The starting design is an antibody Fv that sits against a largely helical face of the PABC domain of Arabidopsis thaliana polyadenylate-binding protein 3. All structures and binding effects described here come from computer prediction, not from experiments.

Target: PISKLTSSLASASPADRTRMLGEQLYPLVERHEPLHVAKVTGMLLEMDQAEILHLMESPEALKSKVSEALDVLRLSVD

Starting design: VH: QITLKESGPTLVKPTQTLTLTCTFSGFSLDDPDVQLSWIRQPPGKALEWLASIFYNDITLYNPSLKSRLTVTKDTSKNQVVLTMTNMDPVDTATYYCARFHDRSAPYWGQGTLVTVSS VL: DIQMTQSPSSLSTSVGDRVTITCRASQDIYTVLAWYQQKPGKAPKLLIYDATSLESGVASRFSGSGSGTDFTFTISSLQPEDVATYFCQQRLGGRITFGQGTKLEIK

The two are predicted to dock like this:
Amino acid sequence: PISKLTSSLASASPADRTRMLGEQLYPLVERHEPLHVAKVTGMLLEMDQAEILHLMESPEALKSKVSEALDVLRLSVD
Amino acid sequence: QITLKESGPTLVKPTQTLTLTCTFSGFSLDDPDVQLSWIRQPPGKALEWLASIFYNDITLYNPSLKSRLTVTKDTSKNQVVLTMTNMDPVDTATYYCARFHDRSAPYWGQGTLVTVSS
Amino acid sequence: DIQMTQSPSSLSTSVGDRVTITCRASQDIYTVLAWYQQKPGKAPKLLIYDATSLESGVASRFSGSGSGTDFTFTISSLQPEDVATYFCQQRLGGRITFGQGTKLEIK
């Protein structure tokens, strides 16, 4: 649950926080975008921690943010 | 020129922990398109993916082996390390590291045979 | 967890024959599938990526087709140097699974 993750993040180093957030976010992003999940997850990890935690609790917000990241990715790749 | 080489012990006793190092050159683990993977092949059998690590430190593990595996990287040394606990004779295999890339060909190390025996 | 089912497990045929090997994925993997050749004692060699694209330097007798869950690998005219094990590999979501392989021999 998010509350347990938040507690763990508070005691973690900055590098550990990014890894911990990424490990939780990756399977959620994968459900929306299996083809580009690693890059999209990396783009989303650049946001503020509070926003990332919000995305983990809101499937609609996450879907929208994944779509935005894909649009950016497609323009830079293609 | 991209190269990868596996190094570590070739003989391990049951219950011991295996540590293998992949030393690579010609690419960067900071590349978002790159996935560095550990894959093994028991003699005469199919390839089995063990784990992968990405530029952002996300690590994926084979679910059937996840409790026994840890992958870490040292970007300054161009190394990725696999640790596998509680080795058993069934884990005897050739272990490969391989680099996969979203837009170019994969590259494989030559592999190292690890025998698990009393 | 995506399973790859490959058939046949072995095949013995003659030089010049057409060879067909199939892989079926347990779920849609789009075109994130590669075909490899492996000779004894060697690491796998990539032949086909993205299901249908021939890797640079690979002979044109090798081809791949399919998308979604059903994929086919073809050698149009078998050559003696093609004796090897062939297998498919999917990498959707960064998670990798391999077909069990097809050992190809010449009669």

Numbering runs sequentially along each chain, without an antibody scheme. Heavy-chain F54 rests on target A38, while heavy-chain I58 and L60 lie against target Y26. Heavy-chain D33 and D102 form salt bridges with target K39. Light-chain Y30 and L92 cover the target's loop residues P34 and L35, the backbone of light-chain G93 hydrogen-bonds to target Y26 and P34, and light-chain R95 pairs with target E30. Each variant is built on the incumbent, the best design so far, and compared with it.

The first variant changes heavy-chain F to L at position 54 and D to L at position 57. It is predicted to bind more tightly and becomes the incumbent. L54 still meets target A38, and L57 brushes target A15 and R19, whereas D57 had no stable partner. Heavy-chain Y55 and N56 now engage target G42, although light-chain G93 loses its bond to target P34. This comparison alone cannot credit either change.

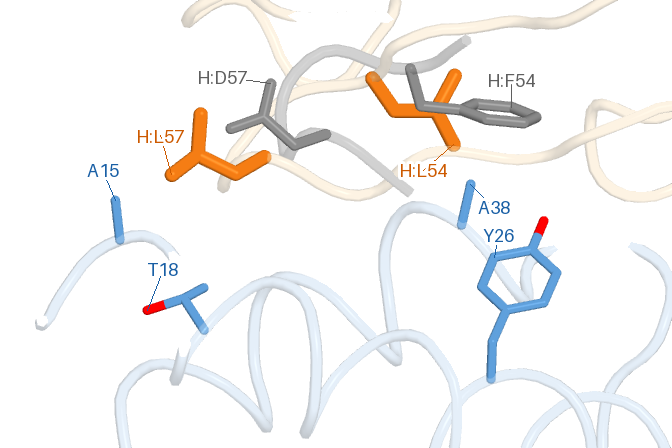
Heavy-chain F to L at position 54 and D to L at position 57, with old side chains gray, new ones orange, and target A15, T18, Y26 and A38 blue. In every panel, a dashed line is a polar contact in that particular model; only those that persist from model to model count as bonds in the text.

Heavy-chain L to W at position 57 leaves predicted affinity about the same. The large ring lies against target A15 and T18, where L made only glancing contact, but covering more surface brings no evident benefit. L57 stays.

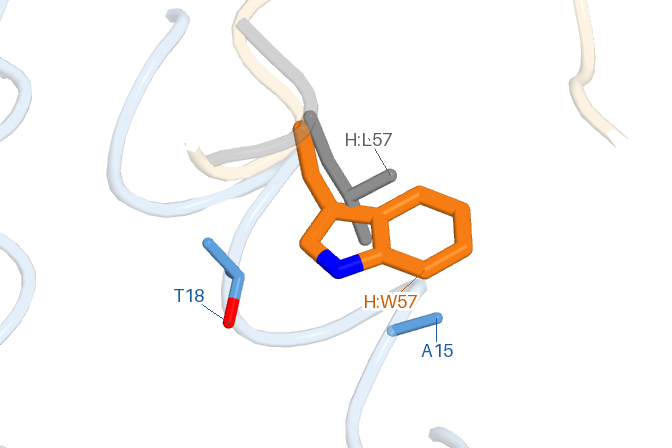
Heavy-chain L to W at position 57, beside target A15 and T18.

In the light chain, L to F at position 92 is predicted to diminish binding. F touches target P34 and L35 just as L does, but light-chain Y30 loses contact with P34. The ring may disturb its neighbor's fit, and the incumbent keeps L92.

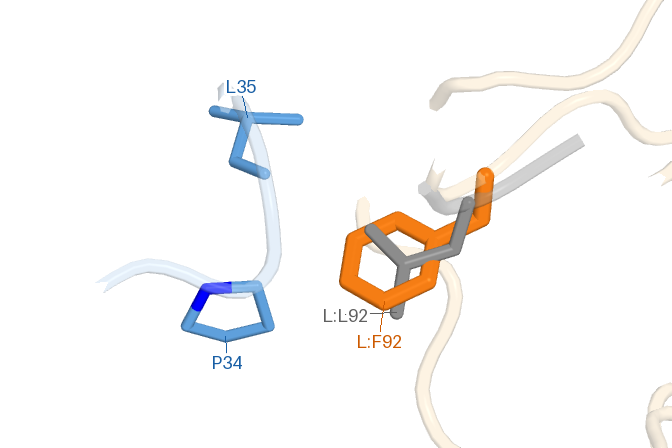
Light-chain L to F at position 92, with target P34 and L35.

A variant combining light-chain G to I at position 93 with R to V at position 95 scores far below the incumbent. G93 supplied a backbone hydrogen bond to target Y26, and R95 a salt bridge to target E30. The variant cannot be placed reliably on the target, so its contacts offer no explanation, and both changes are dropped.

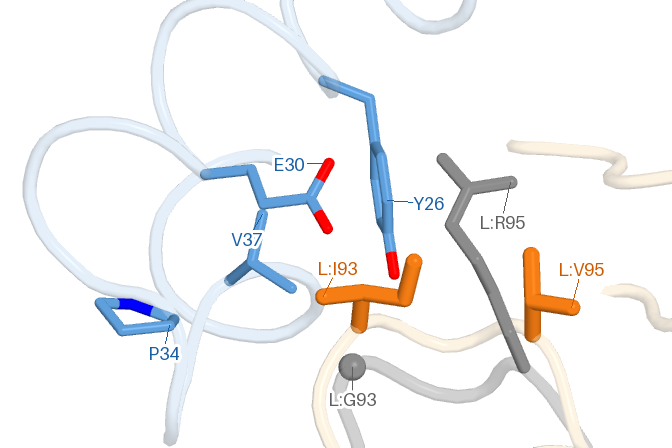
Light-chain G to I at position 93 and R to V at position 95, with target Y26, E30, P34 and V37.

With light-chain G to E at position 93, predicted affinity is much lower. Again, no dependable bound structure emerges. G has no side chain and allows unusual backbone angles, which may be what lets this loop reach target Y26.

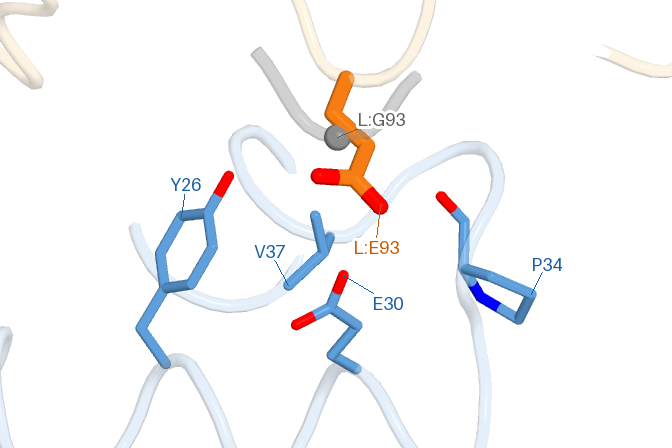
Light-chain G to E at position 93, with target Y26, E30, P34 and V37.

Changing light-chain L to Y at position 92 together with R to L at position 95 is expected to hurt. Y92 holds target L35, but neither it nor light-chain Y30 retains target P34, and L95 cannot pair with target E30. New contacts elsewhere, including heavy-chain Y55 against target M43, apparently fail to compensate. Neither change is kept.

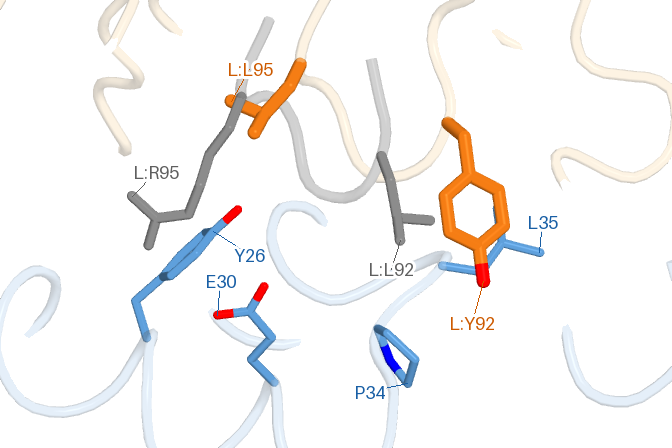
Light-chain L to Y at position 92 and R to L at position 95, with target Y26, E30, P34 and L35.

Heavy-chain L to F at position 54, which restores the starting residue, scores about level with the incumbent. Either side chain rests on target A38, and the return of the bond between light-chain G93 and target P34 makes no clear difference. This points to the change at heavy-chain position 57 as the source of the first variant's gain. L54 remains.

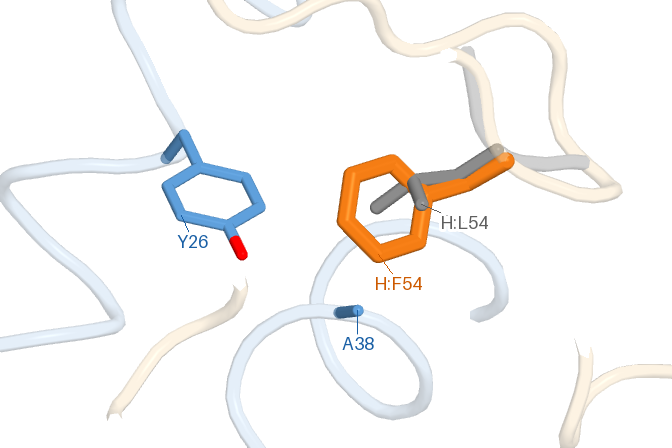
Heavy-chain L to F at position 54, near target Y26 and A38.

The variant with light-chain G to F at position 94 is predicted to bind far more weakly. G94 only grazes target Y26, and the variant has no trustworthy placement to compare. A bulky ring plausibly crowds or reshapes the loop, and G94 is retained.

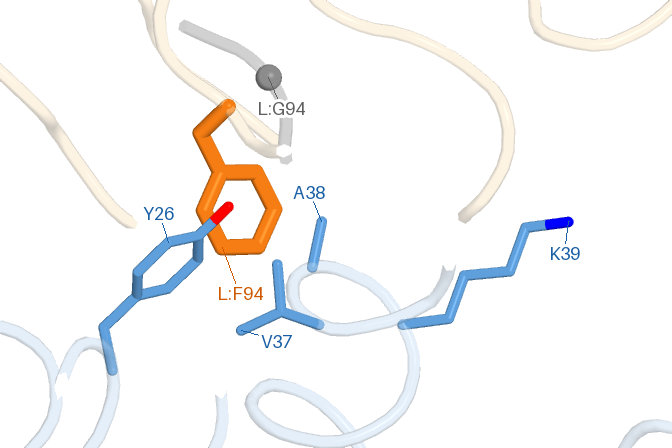
Light-chain G to F at position 94, overlaid on the earlier design's pose, with target Y26, V37, A38 and K39.

Heavy-chain P to E at position 32 is expected to make little difference. P lies against target K39, whereas E hardly reaches it and forms no salt bridge despite the opposite charge. Heavy-chain N56 also loses its hydrogen bond to target G42. The incumbent stands.

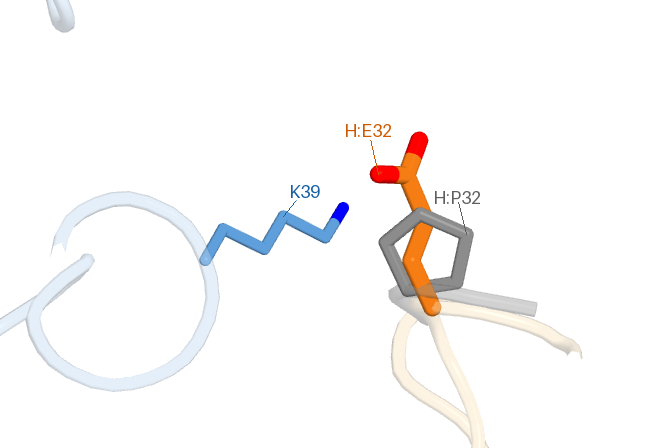
Heavy-chain P to E at position 32, beside target K39.

Heavy-chain N to H at position 56 is predicted to boost binding, and this variant becomes the incumbent. N touched target G42 and hydrogen-bonded to its backbone; H gives up the bond but spreads across target T18, G42 and L45. Heavy-chain L54 also gains contact with target Y26, and heavy-chain I58 with target G22. The broader fit seems to outweigh the lost bond.

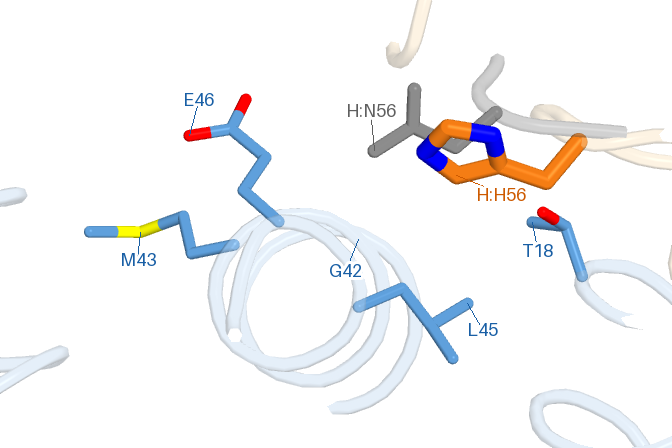
Heavy-chain N to H at position 56, with target T18, G42, M43, L45 and E46.

Light-chain G to I at position 93, now made alone, scores far below the new incumbent. The backbone bond to target Y26 survives and I reaches target E30, yet heavy-chain I58 leaves target Y26 and light-chain Y30 leaves target P34. As with E at this position, adding a side chain appears to upset the surrounding fit.

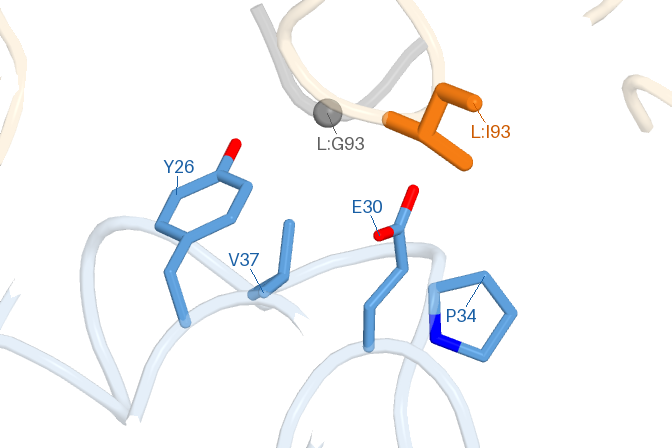
Light-chain G to I at position 93, with target Y26, E30, P34 and V37.

After light-chain R to M at position 95, predicted affinity is lower. The salt bridge to target E30 disappears, leaving M to skim target Y26. Heavy-chain H56 also trades target T18 and L45 for E46. Every uncharged replacement tried here belongs to a lower-ranked variant, suggesting that the charge matters. R95 stays.

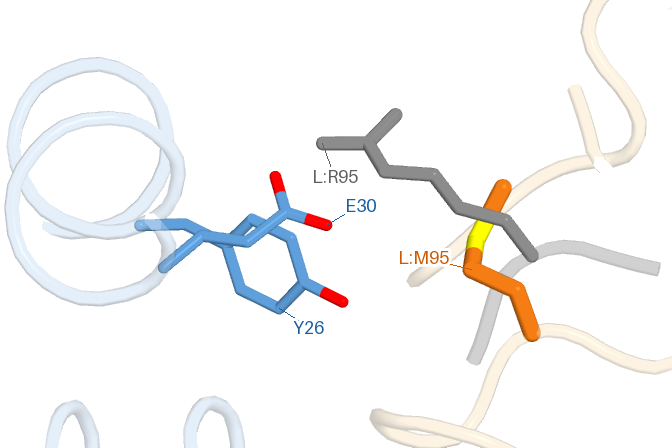
Light-chain R to M at position 95, near target Y26 and E30.

Heavy-chain L to H at position 60 is expected to hurt. H preserves the contact with target Y26 and even adds a hydrogen bond, but heavy-chain L54 loses that same partner and light-chain L92 loses target P34. A nonpolar side chain may suit this spot better, and L60 is kept.

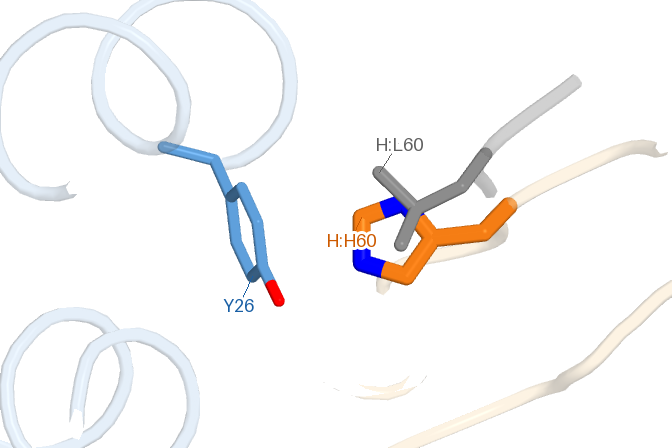
Heavy-chain L to H at position 60, beside target Y26.

Heavy-chain Y to V at position 55 scores above the incumbent and is carried forward. Y pressed against target G42, while V only lightly meets target A38 and G42. Meanwhile, heavy-chain P32 settles onto target K39 and heavy-chain L57 onto target R19. The smaller residue may give its neighbors room to fit more closely.

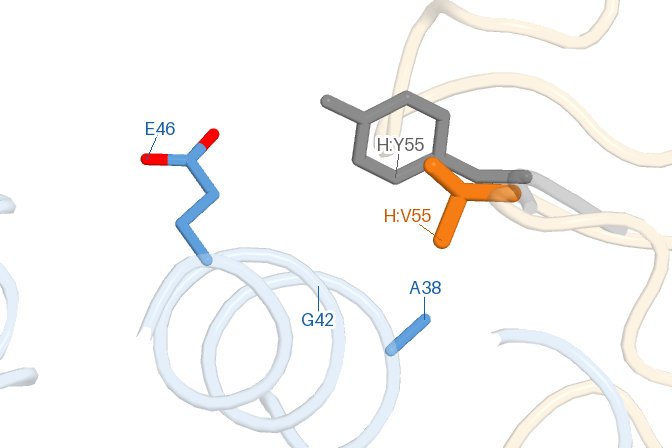
Heavy-chain Y to V at position 55, with target A38, G42 and E46.

Pairing heavy-chain H to L at position 56 with R to G at position 103 is predicted to diminish binding sharply. L56 keeps target T18 and L45 but loses G42. Neither residue at 103 holds a steady contact, yet heavy-chain D102 loses its salt bridge to target K39, and heavy-chain L57 and T59 release target R19 and E23, respectively. G may loosen its loop, but the two changes cannot be judged separately, and both are discarded.

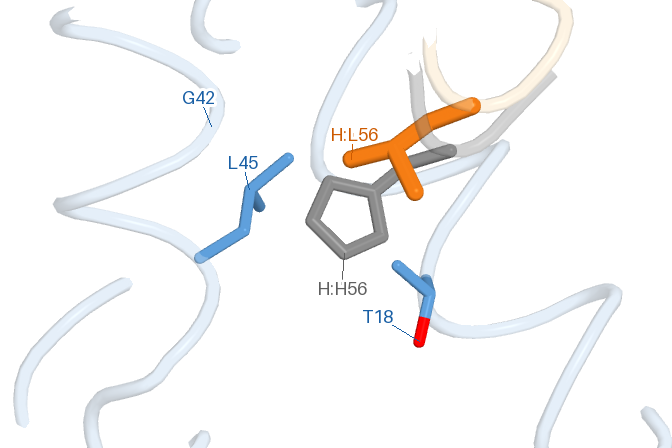
Heavy-chain H to L at position 56, with target T18, G42 and L45.

The best design overall differs from the start by heavy-chain L54, V55, H56 and L57, all in CDR-H2. It is predicted to bind far more tightly than the starting design, with moderate confidence in the modelled interface.

Final design: VH: QITLKESGPTLVKPTQTLTLTCTFSGFSLDDPDVQLSWIRQPPGKALEWLASILVHLITLYNPSLKSRLTVTKDTSKNQVVLTMTNMDPVDTATYYCARFHDRSAPYWGQGTLVTVSS VL: DIQMTQSPSSLSTSVGDRVTITCRASQDIYTVLAWYQQKPGKAPKLLIYDATSLESGVASRFSGSGSGTDFTFTISSLQPEDVATYFCQQRLGGRITFGQGTKLEIK

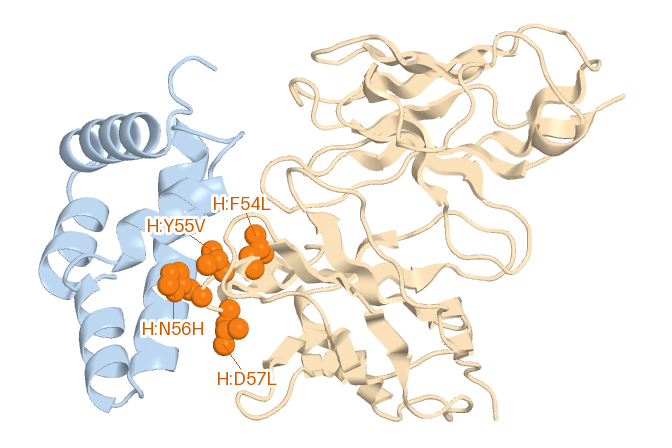
The whole final complex, with the target pale blue, the binder pale orange, and side chains that differ from the start as orange spheres.

Against this target's helices, the predictions favor a mostly nonpolar heavy-chain CDR-H2: L or F at 54, compact V over Y at 55, H at 56 spanning target T18, G42 and L45, and L or W over D at 57. Heavy-chain I58 and L60 cover target Y26, while acidic heavy-chain D33 and D102 meet target K39, although I58 and the acids are never varied.

In the light chain, the predictions favor L92 alongside Y30 on the target's loop, G at both 93 and 94, and positively charged R95 opposite target E30. They argue against aromatic rings at light-chain 92, added bulk at light-chain 93 or 94, a neutral residue at light-chain 95, H at heavy-chain 60, and heavy-chain L56 combined with G103. A new contact seems to be worth little when it pulls other binder residues away from target Y26 and P34.